Designing a minibinder for ribosomal protein uS9

The surface this binder covers on uS9, a protein of the small ribosomal subunit, is a stretch of beta sheet with a loop and helices alongside. An exposed phenylalanine sits on the strands, and lysines and arginines lie around it. The binder, 71 residues long, lays its second and third helices across this patch. All structures and binding effects here are computed, and none has been measured.

Target sequence: MPAKGPLQSVQVFGRKKTATAVAHCKRGNGLIKVNGRPLEMIEPRTLQYKLLEPVLLLGKERFAGVDIRVRVKGGGHVAQIYAIRQAISKALVAYYQKYVDEASKKEIKDILIQYDRTLLVADPRRCESKKFGGPGARARYQKSYR

Starting binder: PRPYSVEEIEAFLARVQAALDAGDAEALARYRYRFKLITEYMMDAGDPAFEPLFGQMEPIQDRWQEFERNQ

Folding the sequences together gives this model.
């Protein structure tokens, strides 16, 4: 029985509109799964490239020492894809910051930001203008017809 | 595992926020496991009432990571 050390893990959030992704990154062997499925199986397939961007940009070598498990809910399929890609990116950066070193973390962060800032930060063009206003600001829901 | 109400989750997040404000590393270390459990419950339950709470949790986690980096 191998000796058990402290579990090296981090938890991060990725969000787009109402979609929330929670990523757990721990020491591992390069596994990446979303809701229990391999990253390559996530629909829609037309956006599969977007999900793979962090891996393609950073190379499999940088992911080889970690397992990343993502859970996603809320929003539509497109929003979920963006939340997932952000969660994966943030998870790797956070793991490197906590358990590897600051220089490697900065290198990873710079590569991701130069390609697409939304991999690590929220898209500033989200739909926020509709949330302002007195009567329309509260969480109301009306379904007509059917 | 029991269900958490919105009010209970908000109260817990307020305690985490207060511990971050105070720099209370011992309290934050104790809260880590509960934060994980609450997150898992919220994802499992899928209750739309939790959507704003995820919005609160994201910046708290980011701030918490920075606190731990400086420890």
């Amino acid at each position: 029985m191998p000796a058990k050390g402290p579990l090296q893990s981090v938890q991060v959030f990725g969000r787009k509109k109402t979609a929330t992704a929670v990523a757990h990154c721990k020491r591992g062997n390069g596994l990446i799964k979303v809701n229990g499925r391999p990253l390559e199986m996530i629909e829609p397939r037309t956006l599969q490239y977007k999900l793979l961007e962090p891996v393609l940009l950073l190379g499999k070598e940088r992911f080889a020492g970690v397992d990343i498990r993502v859970r996603v809910k809320g929003g539509g399929h497109v929003a979920q894809i963006y939340a997932i890609r952000q969660a994966i990116s943030k998870a790797l950066v956070a793991y490197y910051q906590k358990y590897v070193d600051e220089a490697s973390k900065k290198e990873i962060k710079d590569i991701l930001i130069q390609y697409d800032r939304t991999l690590l930060v929220a898209d500033p063009r989200r739909c926020e203008s509709k949330k302002f206003g007195g009567p329309g600001a509260r969480a109301r829901y009306q379904k007509s017809y059917r | 595992p029991r269900p958490y109400s919105v009010e209970e989750i908000e109260a817990f997040l307020a305690r985490v926020q207060a511990a971050l404000d105070a720099g209370d590393a011992e309290a934050l270390a104790r809260y880590r496991y509960r934060f994980k459990l609450i997150t898992e419950y919220m994802m499992d339950a899928g209750d739309p009432a939790f959507e704003p709470l995820f919005g609160q949790m994201e910046p708290i986690q980011d701030r918490w990571q920075e606190f731990e980096r400086n420890q």

Each variant mutates the running best, initially the starting binder, and is compared with it. Mutated positions are always the binder's.

Variant 1. Do glutamate 40 to arginine, glutamate 58 to leucine, glutamine 61 to arginine and aspartate 62 to asparagine together gain or lose affinity? Prediction: they lose a great deal, and no reliable pose emerges. On helix 3, Glu58 and Asp62 both pair with the target's Lys90, while Gln61 hydrogen-bonds to the backbone of its Gln11. Trading acids for neutral or positive groups probably suits this basic surface poorly.

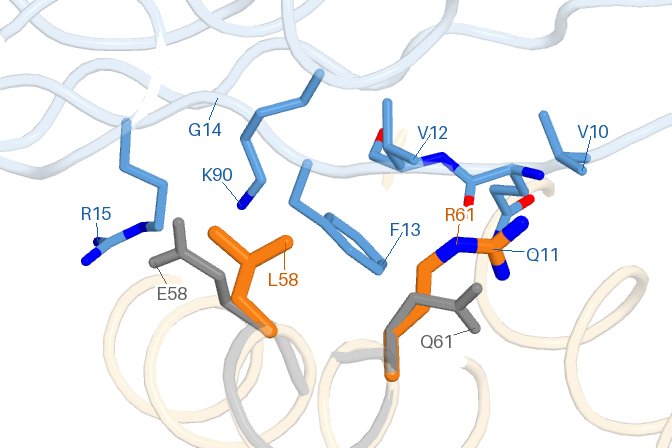
Leucine 58 and arginine 61 overlaid on the earlier pose near the target's Gln11, Phe13 and Lys90, with old side chains gray, new ones orange and target residues blue. Each close-up shows one of several predicted models, with close polar atoms joined by dashes; the description keeps to bonds found in a majority of the models.

Variant 2. Would glutamate 58 to alanine with arginine 69 to leucine strengthen or weaken the binder's hold on the target? Prediction: they weaken it. Ala58 still touches the target's Phe13 and Arg15 but cannot pair with its Lys90. Leu69 rests against the target's Gln97 and Lys98, giving up a salt bridge to Glu102. Either lost charge pair could be responsible.

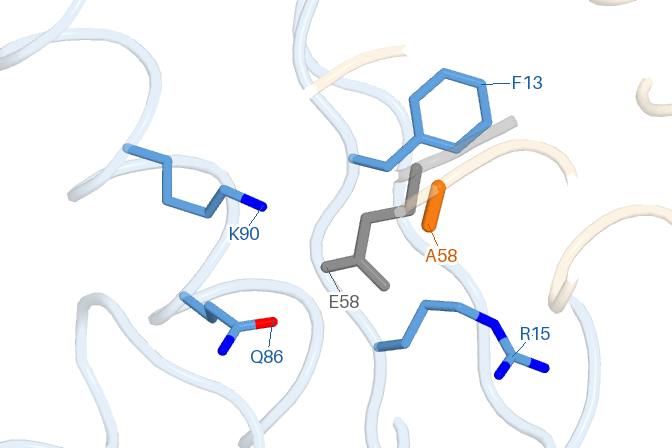
Glutamate 58 to alanine, beside the target's Phe13, Arg15 and Lys90.

Variant 3. Will aspartate 44 to glutamine with methionine 57 to tyrosine bind worse? Prediction: yes, far worse, with no dependable placement. Glutamine lacks the charge that pairs Asp44, on helix 2, with the target's Arg71. A rigid tyrosine may also fit less easily than methionine against the target's Phe13.

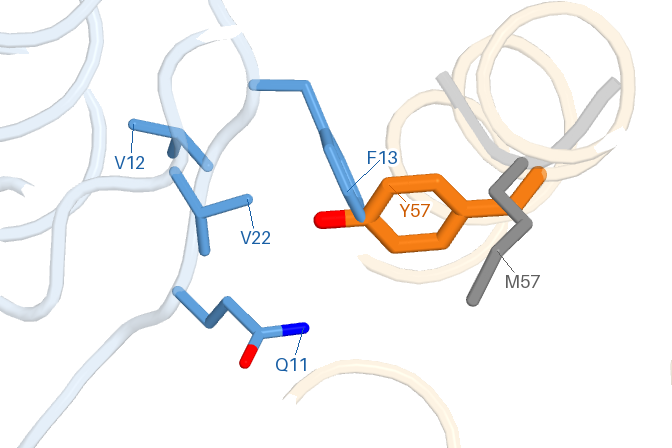
Methionine 57 to tyrosine, overlaid on the earlier pose near the target's Phe13.

Variant 4. Does phenylalanine 35 to methionine with glutamine 61 to tryptophan at least match the running best? Prediction: no, it falls far short, and the pose is uncertain. Both original residues lie against the target's Phe13. Tryptophan may crowd that spot, and it replaces the amide that bonds to the backbone of the target's Gln11.

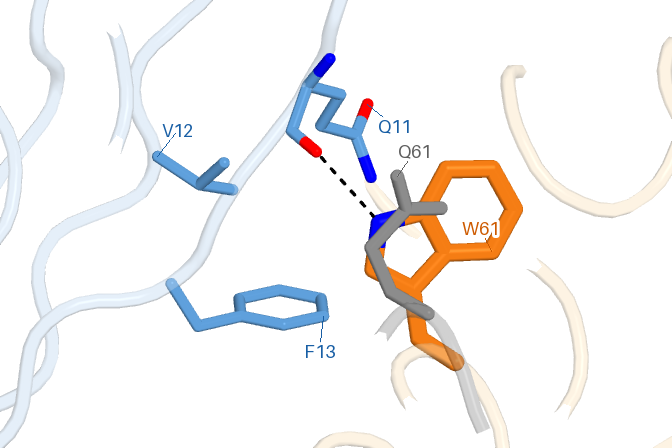
Glutamine 61 to tryptophan, beside the target's Gln11, Val12 and Phe13.

Variant 5. Do lysine 36 to leucine and glutamate 51 to glutamine leave binding unchanged? Prediction: no, it goes down. Position 36 only grazes the target either way. Gln51 exchanges contact with the target's Thr18 for a hydrogen bond to its Thr20. Farther along, Asp62 loses its salt bridge to the target's Lys90, which may outweigh that gain.

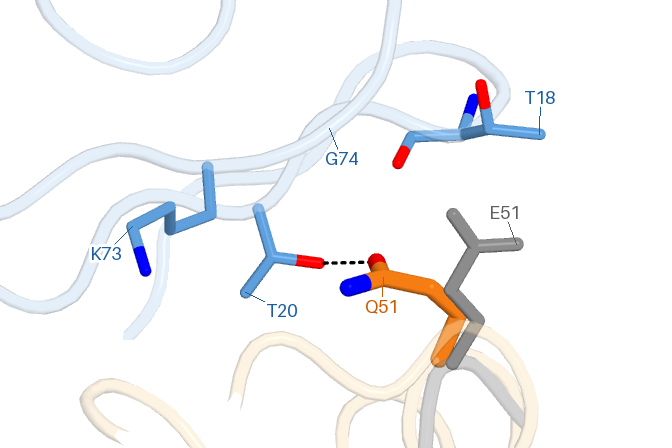
Glutamate 51 to glutamine, beside the target's Thr18 and Thr20.

Variant 6. Does affinity rise or fall with phenylalanine 54 to leucine and glutamate 66 to glutamine? Prediction: it falls. Phe54 spans the target's Phe13 and Thr20, whereas leucine reaches only Thr20. Gln66 adds a hydrogen bond to the target's Gln97, apparently too little to replace the contact between rings.

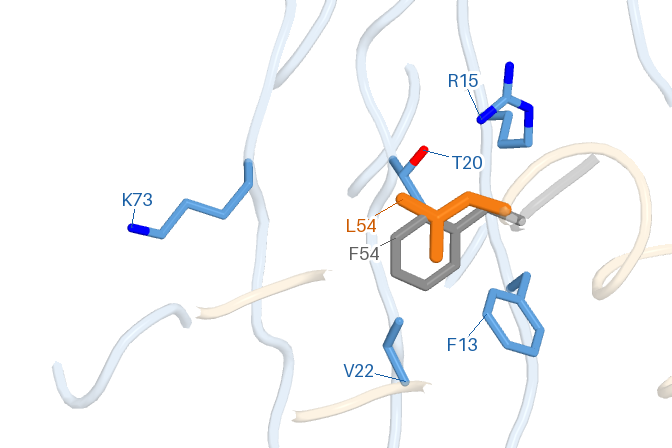
Phenylalanine 54 to leucine, beside the target's Phe13 and Thr20.

Variant 7. Would phenylalanine 35 to tryptophan with glutamate 51 to glutamine help or hurt binding? Prediction: it helps, and this becomes the running best. Trp35 stays against the target's Phe13 and adds a hydrogen bond to its Gln11, while the binder's Thr39 lets go of both. Gln51 touches the target's Thr18 and bonds to Thr20. Since Gln51 also appears in variant 5, tryptophan is the likelier contributor, though it is not tested alone.

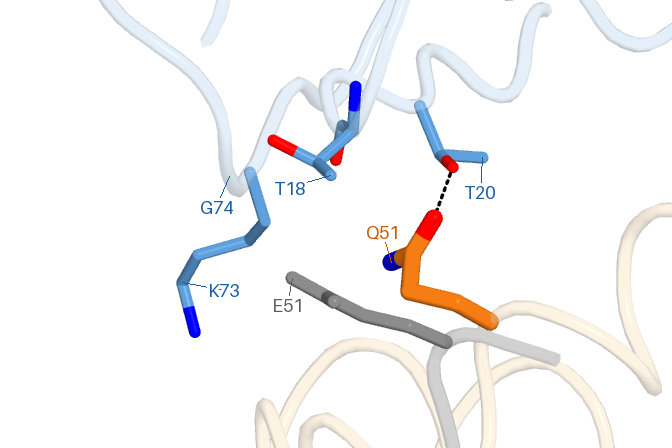
Glutamate 51 to glutamine, with the target's Thr18, Thr20 and Lys73.

Variant 8. Is binding weaker with glutamate 40 to lysine, phenylalanine 54 to leucine, glutamine 65 to glutamate and glutamate 68 to arginine? Prediction: yes, much weaker, without a credible pose. Arg68 puts a positive charge where glutamate pairs with the target's Lys98. Position 54 loses its ring again, and Glu65 alters a side chain that bonds to the backbone of the target's Gln11.

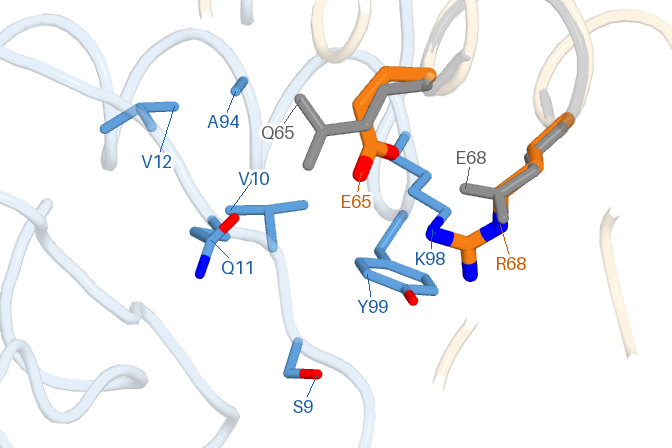
Glutamate 65 and arginine 68 overlaid on the earlier pose near the target's Gln11 and Lys98.

Variant 9. Can aspartate 44 to glycine, phenylalanine 54 to glutamine, methionine 57 to leucine and glutamine 61 to phenylalanine keep pace with the running best? Prediction: no, they fall far behind and yield no clear pose. Three residues touching the target's Phe13 change at once, and the acid facing its Arg71 disappears. Glycine may also loosen helix 2.

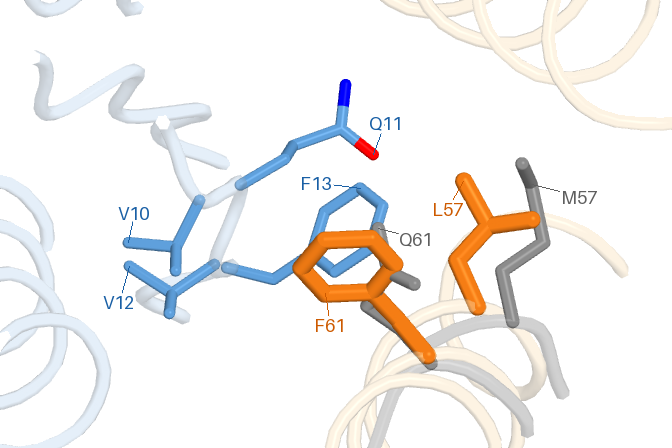
Phenylalanine 61 and leucine 57 overlaid on the earlier pose near the target's Gln11 and Phe13.

Variant 10. Does binding hold steady with phenylalanine 54 to methionine, glycine 55 to glutamine, glutamate 58 to aspartate and arginine 69 to histidine? Prediction: no, it drops sharply, and placement is unreliable. In the running best, Glu58 bridges the target's Arg15 and Lys90. Aspartate keeps the charge but may lack the reach, and losing the Phe54 ring is another plausible cost.

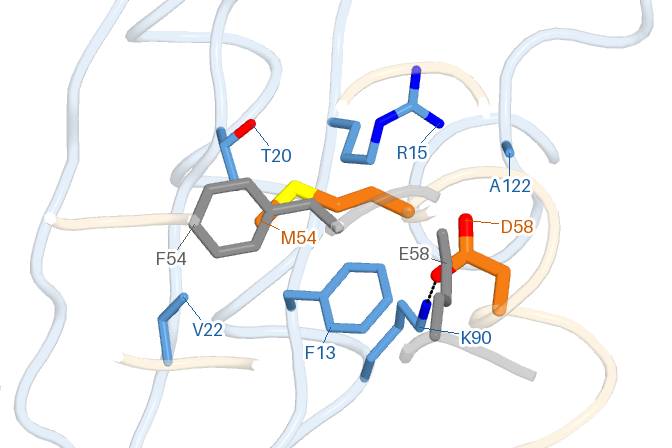
Methionine 54 and aspartate 58, beside the target's Phe13, Arg15 and Lys90.

Variant 11. Do methionine 43 to glutamine and glutamate 58 to lysine gain or lose affinity? Prediction: they lose heavily, with no settled pose. Met43 lies across the target's Val22, Arg71, Val72 and Lys73, a patch that probably prefers a nonpolar side chain. Lys58 would face two positive residues that glutamate attracts.

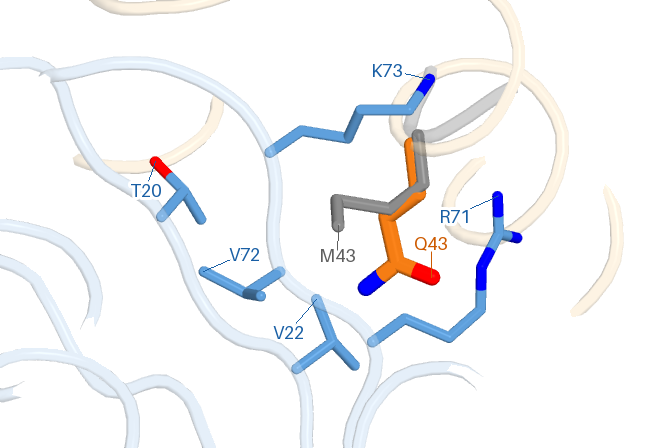
Methionine 43 to glutamine, overlaid on the earlier pose near the target's Val22, Arg71 and Lys73.

Variant 12. Would aspartate 44 to alanine with glutamate 58 to lysine bind more tightly or more loosely? Prediction: far more loosely, again without a trustworthy pose. Met43 stays this time, but Asp44 and Glu58, which pair with the target's Arg71, Arg15 and Lys90, are gone. Lost attraction and added repulsion are the likely causes.

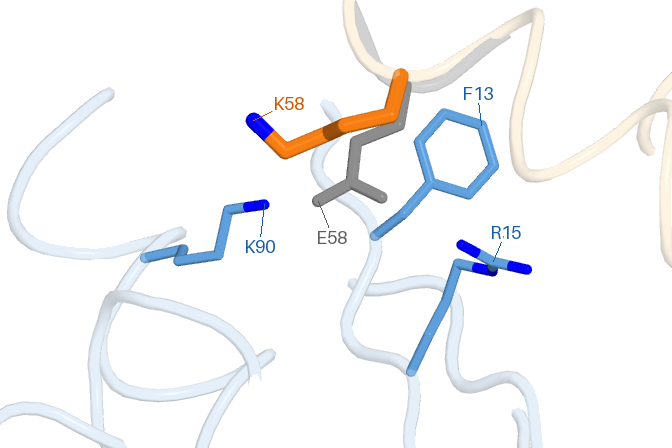
Glutamate 58 to lysine, overlaid on the earlier pose near the target's Arg15 and Lys90.

Variant 13. Will glutamine 65 to serine with glutamate 68 to aspartate weaken binding? Prediction: yes, greatly. Asp68 keeps the salt bridge to the target's Lys98. Ser65, however, loses contact with the target's Val10 and the bond to its Gln11 backbone, and Trp35 also loses its bond to Gln11. Serine seems too short to hold this strand.

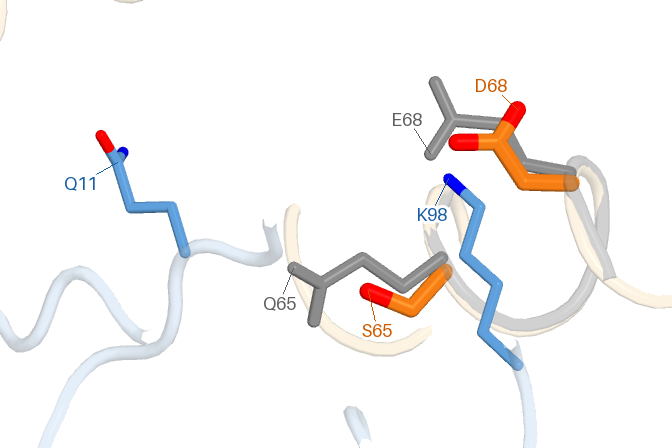
Serine 65 and aspartate 68 near the target's Gln11 and Lys98, with the old binder overlaid on the new pose.

Variant 14. Is threonine 39 to phenylalanine with methionine 43 to isoleucine at least as good as the running best? Prediction: no, it is far poorer, and its position is unresolved. The original residues, one helical turn apart, both touch the target's Val22. A bulky ring and a branched side chain may keep helix 2 from lying close to the sheet.

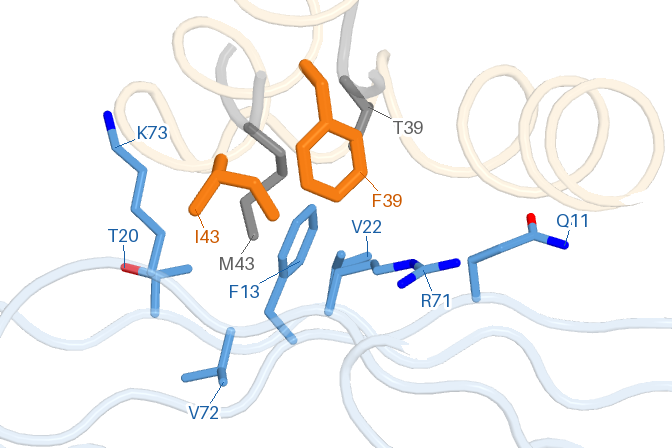
Isoleucine 43 and phenylalanine 39, beside the target's Phe13, Val22 and Arg71.

Variant 15. Do tryptophan 35 to phenylalanine and glycine 55 to tryptophan leave binding as it is? Prediction: no, it falls steeply, with no convincing pose. Phe35 cannot hydrogen-bond to the target's Gln11, but the starting binder docks with phenylalanine there. Suspicion therefore falls on the bulk added at position 55, where glycine just brushes the target's Arg15.

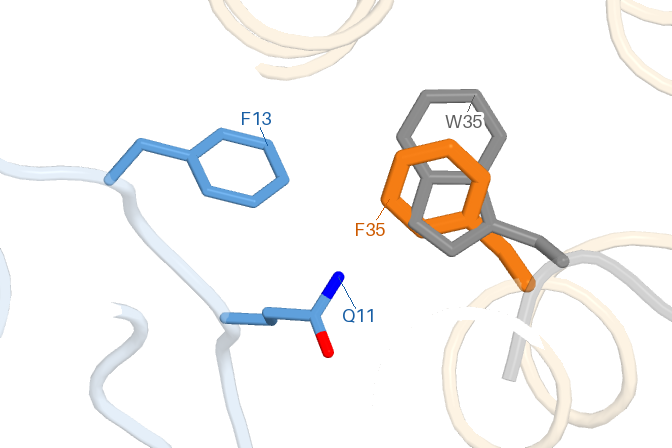
Tryptophan 35 to phenylalanine, beside the target's Gln11 and Phe13.

Variant 16. Does affinity rise or fall with glutamine 56 to arginine and glutamine 65 to asparagine? Prediction: it rises, and both mutations carry forward. Position 56 makes no lasting contact before or after. Asn65 leaves the target's Val10 but keeps the bond to its Gln11 backbone. Asp62 regains the target's Lys90, while Trp35 and Gln51 lose their hydrogen bonds. The shorter amide may seat helix 3 more favorably.

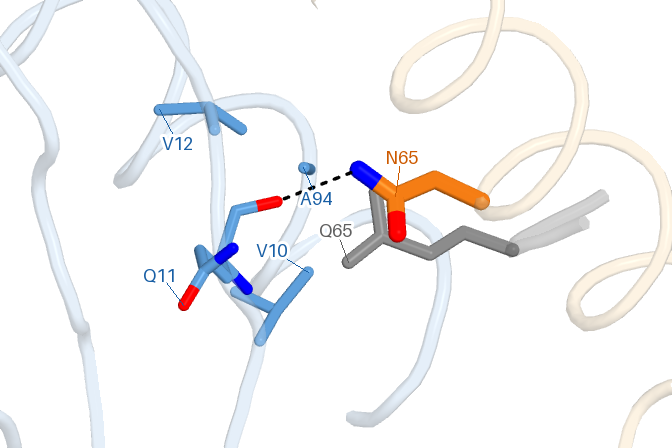
Glutamine 65 to asparagine, beside the target's Val10, Gln11 and Val12.

Variant 17. Would phenylalanine 54 to valine with asparagine 65 to isoleucine improve or impair binding? Prediction: it impairs binding severely. Val54 still touches the target's Phe13 and Thr20 and adds Arg15. Ile65 cannot make the backbone bond and instead meets the target's Gln97 and Lys98. Gln61 also loses its bond to the target's Gln11, suggesting a weaker grip on that strand.

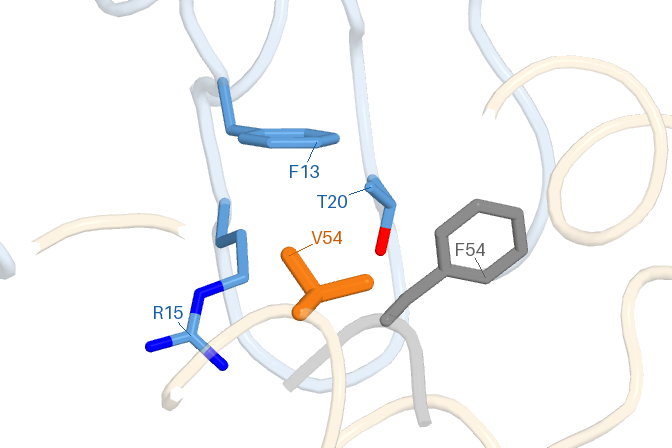
Phenylalanine 54 to valine, beside the target's Phe13, Arg15 and Thr20.

Variant 18. Is binding worse with arginine 32 to aspartate, glutamate 40 to glutamine, methionine 43 to serine and arginine 69 to leucine? Prediction: yes, by a wide margin, and no firm pose appears. Positions 32 and 40 contribute little direct contact, and Arg69 rests on the target's Gln97. The likeliest cost is Ser43, too small to cover the patch between the target's Val22 and Lys73.

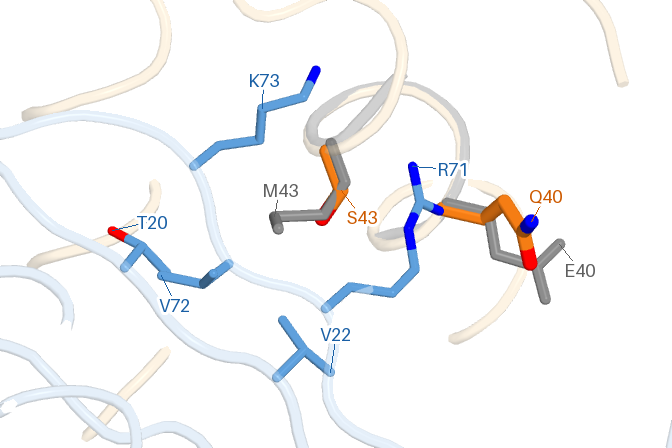
Serine 43 and glutamine 40 overlaid on the earlier pose near the target's Val22, Arg71 and Lys73.

Variant 19. Do proline 3 to serine, glutamate 10 to arginine, tyrosine 33 to glutamine and glutamine 51 to glutamate at least equal the running best? Prediction: yes, they surpass it, and all are kept. The first three positions have no consistent target contact. Glu51, the starting residue restored, still touches the target's Thr18 and now pairs with its Arg15. That salt bridge is a plausible benefit, though indirect effects of the other mutations cannot be excluded.

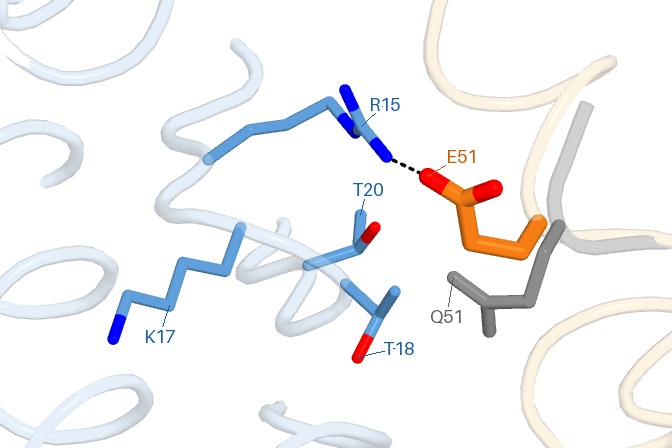
Glutamine 51 to glutamate, beside the target's Arg15 and Thr18.

Variant 19 is the best design overall, with a confidently modelled interface and far better predicted binding than the start. It differs from the start at Ser3, Arg10, Gln33, Trp35, Arg56 and Asn65.

Final binder: PRSYSVEEIRAFLARVQAALDAGDAEALARYRQRWKLITEYMMDAGDPAFEPLFGRMEPIQDRWNEFERNQ

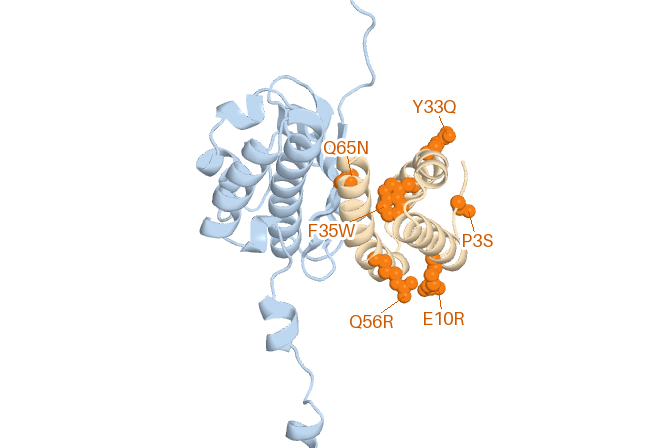
The final complex, with the target pale blue, the binder pale orange and side chains that differ from the start as orange spheres.

So what does uS9 want? Because the mutations come in groups, each preference is an inference. The predictions favor a close-fitting core on the sheet: the binder's Phe54 and Met57 against the target's Phe13, a compact Thr39 touching Phe13 and Val22, and a flexible Met43 reaching from Val22 to Lys73. They also favor amides at binder positions 61 and 65, hydrogen-bonding to the target's Gln11. Trp35 arrives with a predicted gain but is not among the final contacts.

Around that core, the predictions favor complementary charges. The binder's Asp44 pairs with the target's Arg71, Glu51 with Arg15, Glu58 and Asp62 with Lys90, Glu68 with Lys98, and Arg69 with Glu102. The predictions argue against removing or reversing the acids at 44, 58, 62 and 68, replacing Phe54 or Met43, losing the backbone bond from position 65, or putting large rings at 39, 55, 57 or 61.